Engineer: The binder covers a surface made mostly of strands, with nearby loops and helices, on a bacterial Cache 3/Cache 2 fusion domain-containing protein.

The target sequence is: MASLKSKTEKLGAAKIEGEDMVVGKSVPALYFGTKKMNNNYAVVDEVKNEVSSTATLFVKSGEDFVRVATNVQKDDGSRAIGTVLDPQGKAVAAIRSDKSYYGEANILGKPYVTGYEPIRDLSGKVIGIYYVGYAKTQ

The starting design, an 83-residue minibinder, is: SRENERELEAIRDELLEAVRQDAPSAAFQRVRDKFDRLARRVRAEGNDPKLEKIVAFFLGFAEEFVANVRAEERRARRRRRRR

Here is the predicted structure of the unmutated complex.
Amino acid sequence: MASLKSKTEKLGAAKIEGEDMVVGKSVPALYFGTKKMNNNYAVVDEVKNEVSSTATLFVKSGEDFVRVATNVQKDDGSRAIGTVLDPQGKAVAAIRSDKSYYGEANILGKPYVTGYEPIRDLSGKVIGIYYVGYAKTQ
Amino acid sequence: SRENERELEAIRDELLEAVRQDAPSAAFQRVRDKFDRLARRVRAEGNDPKLEKIVAFFLGFAEEFVANVRAEERRARRRRRRR
């Protein structure tokens, strides 16, 4: 978590500005300073290279949170961008209550040990989610 | 070193088991303390900067589990007292 947050926070303040396409879906565009995070894998891949963790940035889109940058892979080896955080899960329930979630979660049908923390803009509004985790089958 | 890597994996497996069992915060505190001791040893040896970063990540991860589980325990106690 600290590695992911440090790498994003050094870029500047979190904000939503406009929209961008993620796997054919128009979703709000998440920025840290001037750097757009949608479809930008540099930060999440650096976290994986440093500490061997999975990492994701979600953006709030309506009532859902969409993966806009991730190193989590589908079974075919492609990145799990454009998928949503399970709307029935404990993680989204905690985030909607303005809380962090640290615990077990299923991601793409596989069990993980996870941490989820809100991304807030300067007004304190939740605009996204930081995720880090480890697959149990590692 | 190979010994330090084995110890990391053992402590990580202890973390995963604590999560699976919905263990109390004391169990996560013990896991955190094990990662802290390993982090200190790896730093003192000074010969594996990548392992040092990985152990530091797990130490921080365990600290977040301690904080979150303690917060849940406090909420559960408050709910029982309101009956």

How do they meet?

Analyst: The binder's helix 3 lays F57, F58, F61 and F65 across a patch that includes the target's V51, Y102, V113 and Y134. Helix 1 adds L16 and V19 alongside. The structures here are models, so every effect on binding is a prediction, not a measurement.

Engineer: Would E64I, in helix 3, make the binder better?

Analyst: Probably not; it looks worse. Isoleucine still rests on the target's Y102 and removes a like-charge pairing with its E117, but the binder's N68 loses contact with Y102. The branched side chain may disturb that neighbor. The starting design remains the parent sequence.

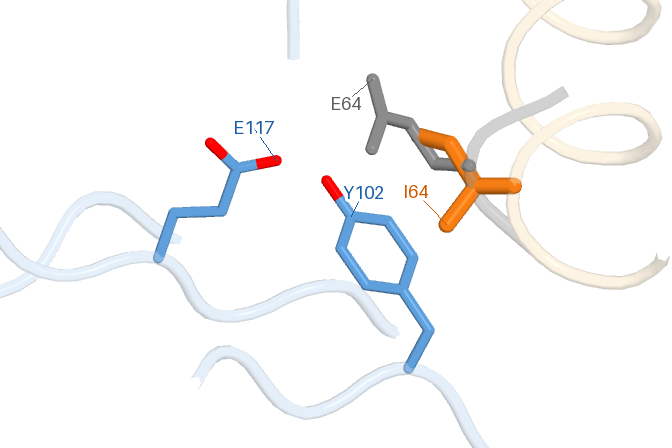
E64I beside the target's Y102 and E117, with the old side chain gray, the new one orange and target residues blue. Dashes in these pictures mark polar contacts in a single prediction; a bond that most other predictions lack is treated as absent in the text.

Engineer: Is the F61M and F65S mutant worth pursuing for binding?

Analyst: No, it is predicted to bind far worse, with no reliable placement on the target. Both helix 3 phenylalanines lie against the target's Y102 and V113 in the parent sequence. Flexible methionine and small, polar serine probably cannot replace that broad nonpolar surface, though their effects can't be separated.

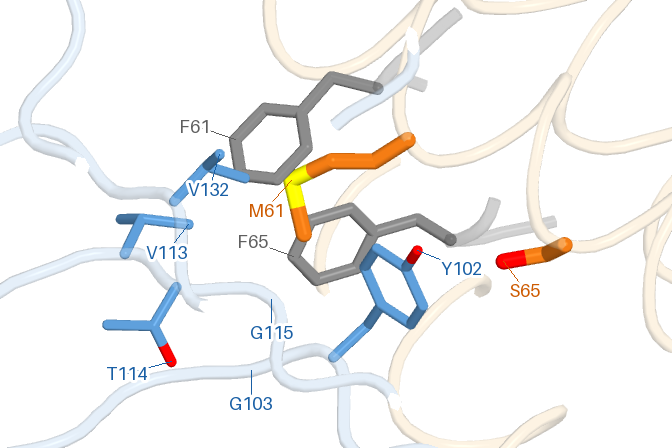
F61M and F65S with the target's Y102, G103, V113 and V132.

Engineer: Does N68Q leave binding intact?

Analyst: Yes, and it is predicted to improve it. Asparagine at this helix 3 position simply leans on the target's Y102. Glutamine keeps that contact and adds a hydrogen bond to the Y102 backbone, probably because its extra carbon brings the amide within reach. This mutant becomes the parent sequence.

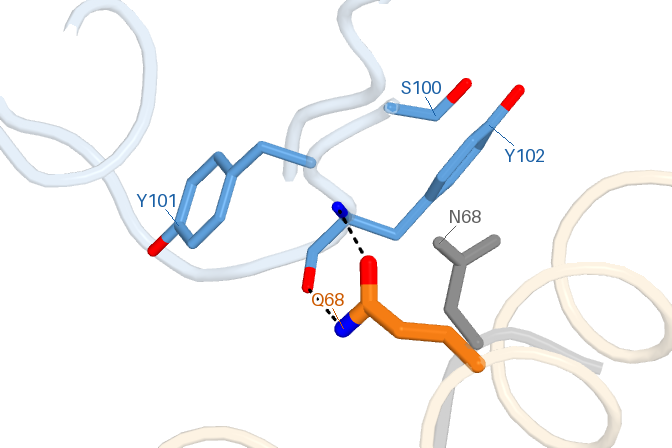
N68Q with the target's S100, Y101 and Y102.

Engineer: Choose one label for D13Y: beneficial, detrimental, or neutral.

Analyst: Neutral, by prediction. Neither aspartate nor tyrosine at this helix 1 position makes lasting contact with the target, so the ring seems to have nothing to cover. The parent sequence keeps D13.

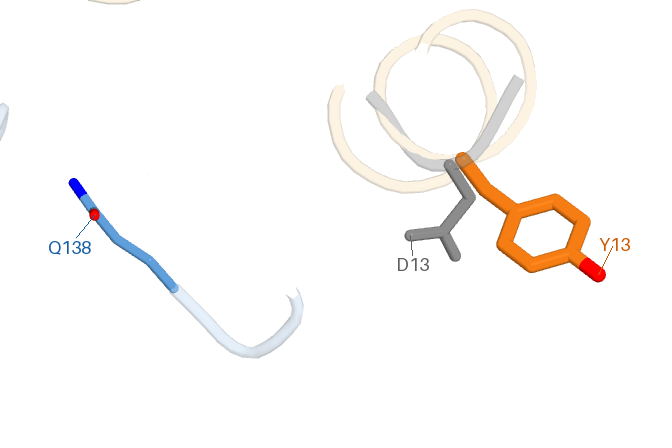
D13Y with the target's Q138.

Engineer: Would F61N with E64Y make the binder better?

Analyst: Probably not; it looks far worse, and the model finds no convincing bound arrangement. The binder's F61 normally sits among the target's Y102, V113, T114 and V132, a largely nonpolar setting ill suited to asparagine. Losing that ring is a plausible cause, but the tyrosine replacing E64 beside the target's Y102 could contribute.

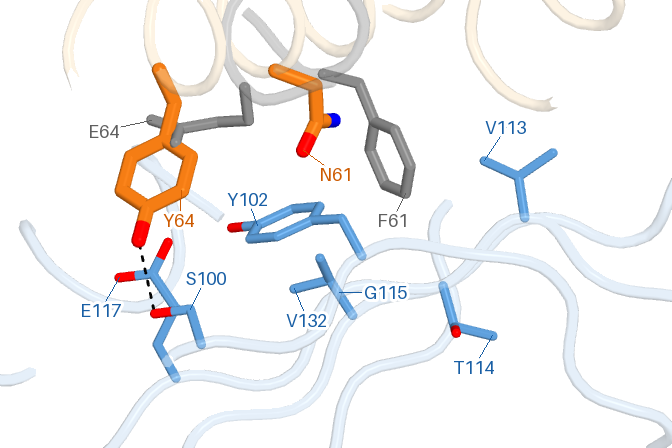
F61N and E64Y with the target's Y102, V113, E117 and V132.

Engineer: Is a mutant with R20K, E64K, F65W and Q68M worth pursuing?

Analyst: No, its predicted binding is much poorer. The charges look favorable: the binder's K64 forms a salt bridge with the target's E117, and position 20 moves clear of the target's K136. But tryptophan loses the target's V113, and methionine, lacking an amide, gives up the hydrogen bond to its Y102 backbone. Those losses may outweigh the charge gains.

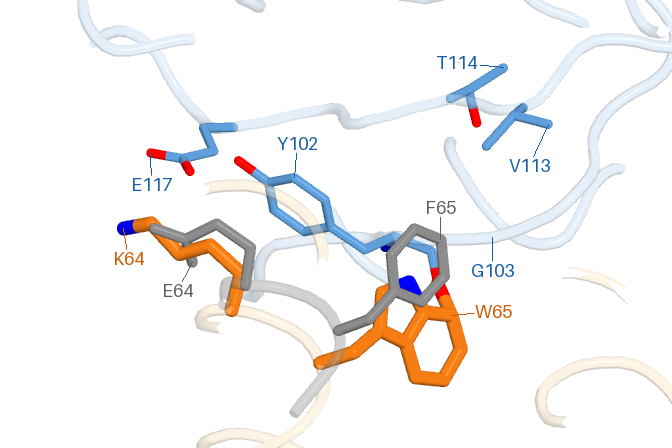
F65W and E64K with the target's Y102, G103, V113 and E117.

Engineer: Do K50L and F58M leave binding intact?

Analyst: No, they are expected to impair it severely, leaving no dependable bound structure. In the parent sequence, helix 3's K50 only grazes the target's N49, E50 and S52, while F58 rests against its Y134. Losing that aromatic contact is a reasonable suspect, although leucine is also a poor match for the polar rim.

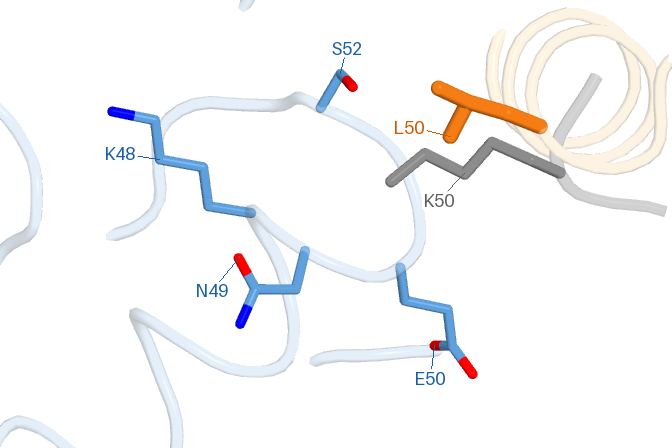
K50L with the target's K48, N49, E50 and S52.

Engineer: Which label fits E9Q with E17R: beneficial, detrimental, or neutral?

Analyst: Beneficial, the prediction says. Neither helix 1 glutamate has a steady partner on the target. Afterward Q9 brushes the target's Q138, and R17 still has none. The pair makes the binder more positive, but the contacts don't explain the gain. Both mutations join the parent sequence.

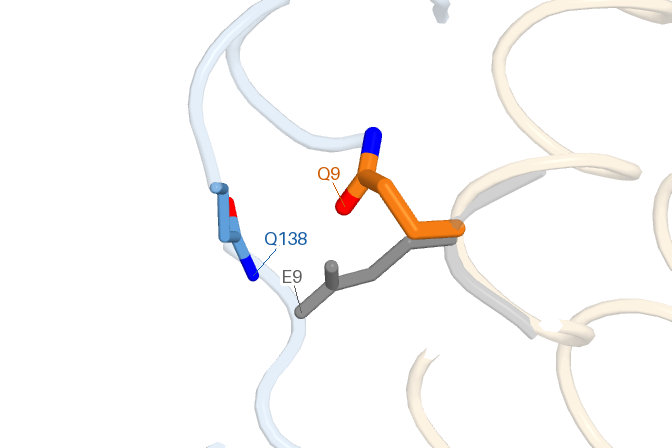
E9Q with the target's Q138.

Engineer: Would R12L and L16I make the binder better?

Analyst: Probably not; the mutant looks much worse. In helix 1, R12 now lies against the target's Y134 and Q138, hydrogen bonding to the Q138 backbone; leucine retains only Y134. Isoleucine at 16 keeps the target's K136 but loses V113, and the binder's F61 slips off the target's G133. Helix 1 appears to fit less closely.

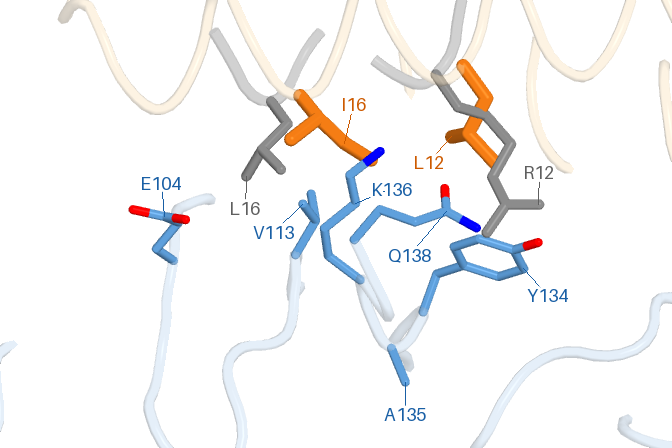
R12L and L16I with the target's V113, Y134, K136 and Q138.

Engineer: Is the L15R and R20K mutant worth pursuing for binding?

Analyst: No, it should bind far worse, according to the model. In the parent sequence, R20 now forms a salt bridge with the target's E104, and L15 skims its V113 and Y134. R15 takes over that bridge, K20 disengages, and the binder shifts. Its R12, V19 and F57 lose the target's Y134, E104 and V51, respectively, and the new contacts elsewhere apparently don't compensate.

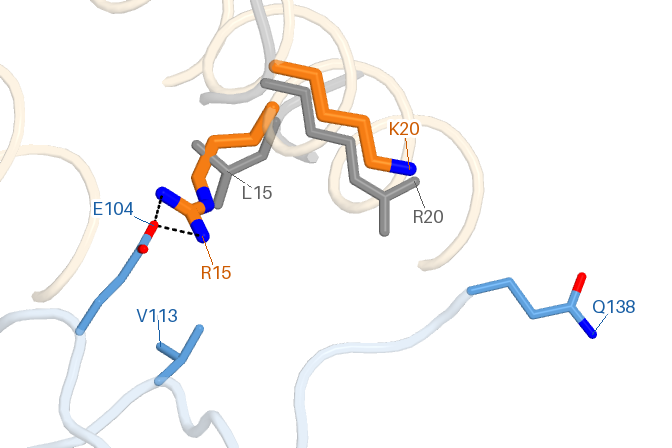
R20K and L15R with the target's E104, V113 and Q138, the old binder overlaid on the new pose.

Engineer: Do R12K, L16M, V19A and E64G together leave binding intact?

Analyst: Yes, and predicted binding improves. The binder's K12 gives up the target's Q138 but stays on Y134, adding a backbone hydrogen bond there. M16 keeps the target's V113 and K136 and also reaches Y112, as a long, flexible side chain can. A19 and G64 have only faint contact with the target's E104 and Y102, respectively, and G64 drops the like-charge pairing with its E117. The binder's F57 also gains the target's S3. No single mutation can take the credit, and all four enter the parent sequence.

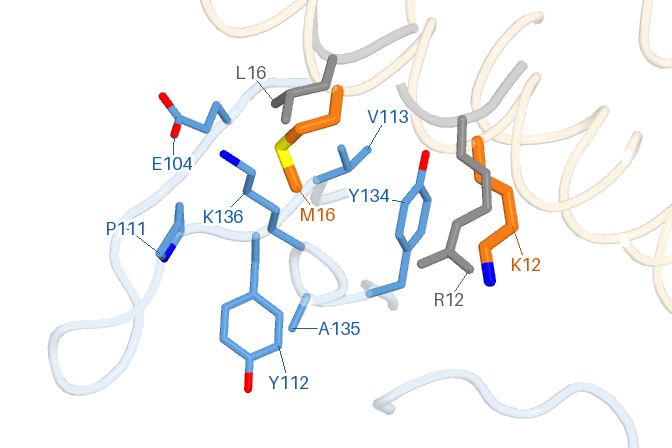
L16M and R12K with the target's Y112, V113, Y134 and K136.

Engineer: Choose a label for M16D with A19H: beneficial, detrimental, or neutral.

Analyst: Detrimental, as modeled. Aspartate forms a salt bridge with the target's K136, but loses Y112 and V113 and sits near the negative E104. Histidine meets the target's G103 and hydrogen bonds to its E104 backbone. Meanwhile, the binder's R20 loses its salt bridge and K12 its hydrogen bond. Nonpolar coverage at 16 may matter more than these new polar links.

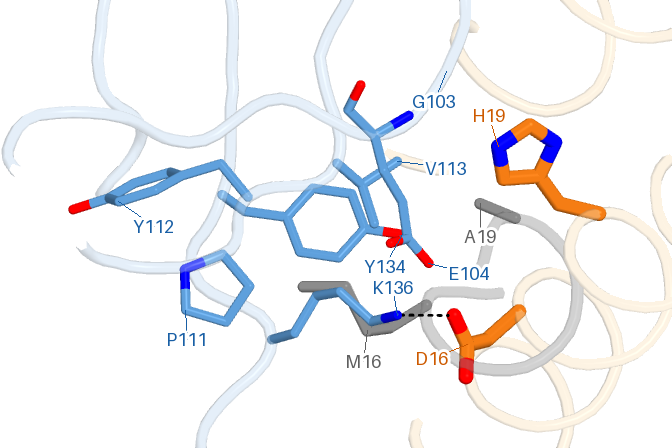
M16D and A19H with the target's E104, Y112, V113 and K136.

Engineer: Would K12E, D13E, G60N and R75Y make the binder better?

Analyst: Probably not; they look far worse. Glutamate at 12 loses the hydrogen bond and most contact with the target's Y134, and E13 no longer brushes its T137. In helix 3, N60 hydrogen bonds to the target's A2 backbone and Y75 removes a like-charge pairing with its K99. Yet the binder's M16, F57 and F61 each lose contact, suggesting a looser fit overall.

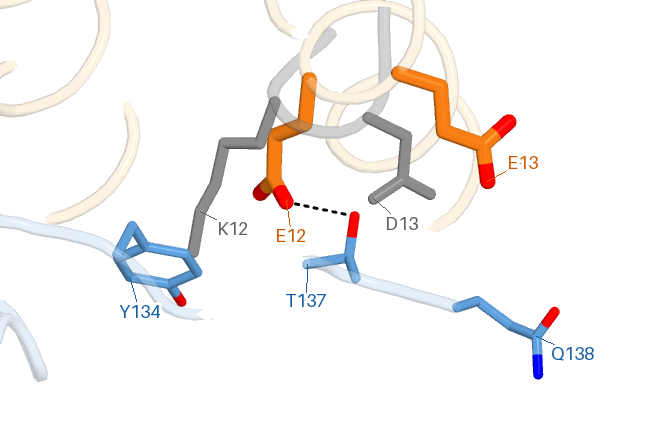
K12E and D13E with the target's Y134, T137 and Q138.

Engineer: Is the E52V and R75A mutant worth pursuing?

Analyst: Not for binding; the prediction is about unchanged. The binder's position 52 has no steady target contact either way. Alanine removes R75's positive charge from near the target's K99, while R20 loses its salt bridge to the target's E104. Either both effects are small or they cancel. The parent sequence stays as it is.

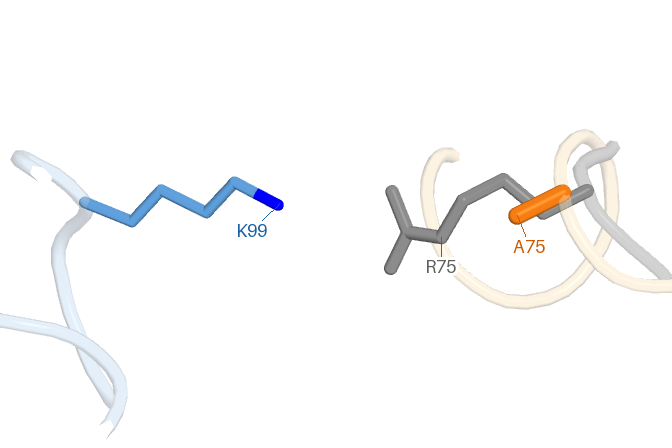
R75A with the target's K99.

Engineer: Do K53N and I54L leave binding intact?

Analyst: No, predicted binding falls sharply. Locally little changes: the binder's position 53 still grazes the target's E50 and V51, and leucine meets V51 as isoleucine does. Farther away, the binder's K12 loses its hydrogen bond, and M16 and F57 lose the target's Y112 and S3. This part of helix 3 may set how the binder sits, but the local contacts don't explain so large a drop.

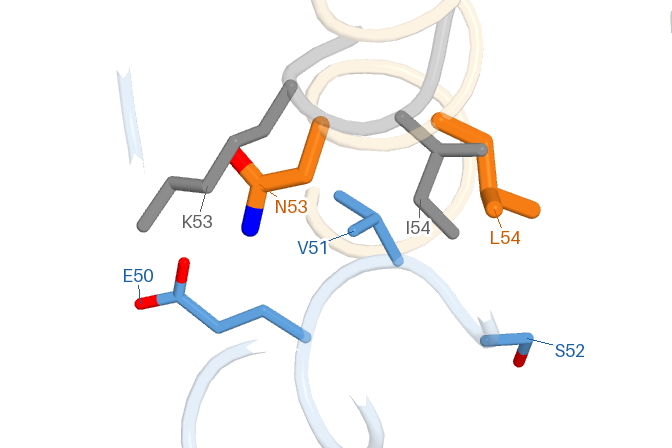
I54L and K53N with the target's E50, V51 and S52.

Engineer: How would you label A19N, K50N, F58E and F65L together: beneficial, detrimental, or neutral?

Analyst: Strongly detrimental, by prediction. The binder's N19 gains contact with the target's E104 and V113, while N50 leaves the rim. E58 hydrogen bonds to the target's Y134 but puts a charge where a ring was, and L65 loses the target's G103. The binder's K12, M16 and R20 also shed interactions. Removing the aromatic rings is a likely contributor, though neither mutation is isolated.

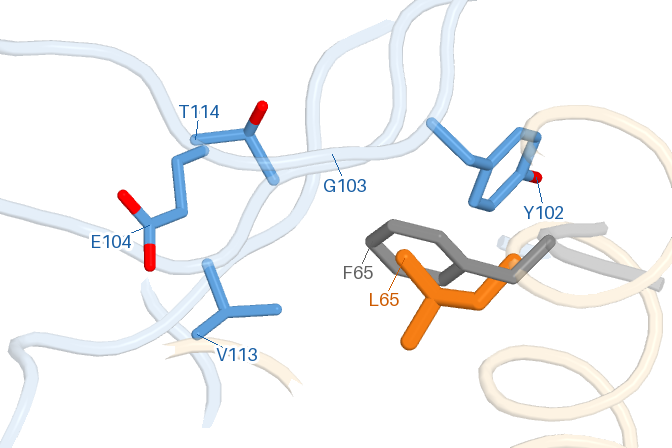
F65L with the target's Y102, G103 and V113.

Engineer: Would M16K with R20K make the binder better?

Analyst: Probably not; it looks worse. K16 keeps the target's V113 and K136 and hydrogen bonds to the K136 backbone, but loses Y112. K20, shorter than arginine, no longer forms the salt bridge with the target's E104. The binder's K12 and F57 also lose the target's Y134 and S3. One added hydrogen bond seems too little in return.

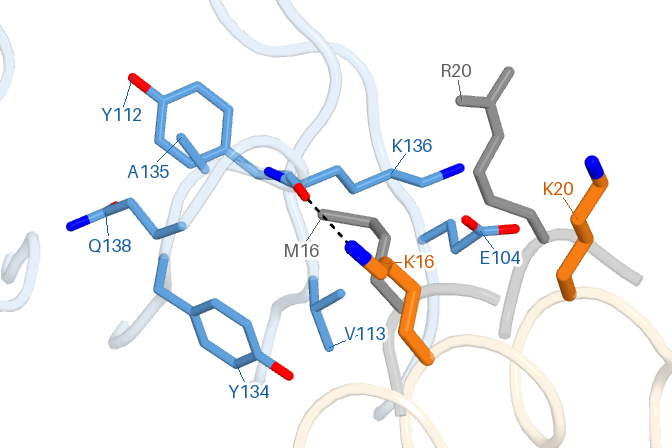
M16K and R20K with the target's E104, Y112, V113 and K136.

Engineer: Which design comes out best overall?

Analyst: The one carrying E9Q, R12K, L16M, E17R, V19A, E64G and N68Q. It is predicted to bind far better than the start, with a confidently modeled interface.

Its sequence is: SRENERELQAIKDELMRAARQDAPSAAFQRVRDKFDRLARRVRAEGNDPKLEKIVAFFLGFAEGFVAQVRAEERRARRRRRRR

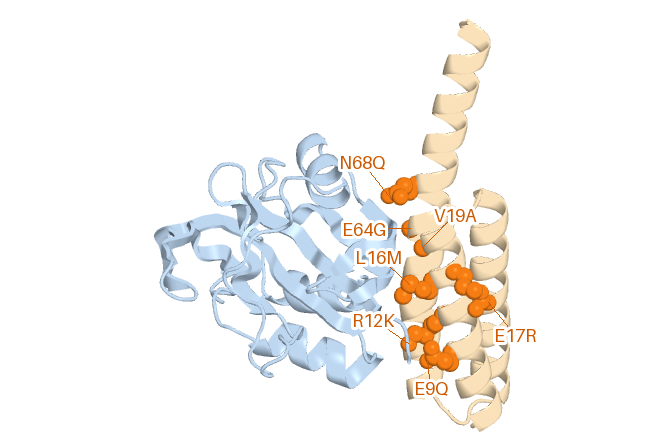
The final complex, with the target pale blue, the binder pale orange and side chains that differ from the start as orange spheres.

Engineer: What does this target want from a binder?

Analyst: The predictions favor a nonpolar, aromatic face on helix 3. The binder's I54 and F57 cover the target's V51, F58 meets its Y134, and F61 and F65 share its Y102 and V113. Every mutant replacing F58, F61 or F65 fares far worse, though always with other mutations present. At the edge, glutamine at 68 reaches the target's Y102 backbone, the only gain traced to a single mutation.

On helix 1, they favor lysine at 12 against the target's Y134, flexible methionine at 16 across its Y112, V113 and K136, and arginine at 20 near its E104. Small residues suffice at 19 and 64 in that combination.

They argue against a charge at 16, isoleucine at 64, and trading nonpolar coverage for a new salt bridge or hydrogen bond. Even conservative-looking mutations at the binder's 53 and 54 are costly as a pair.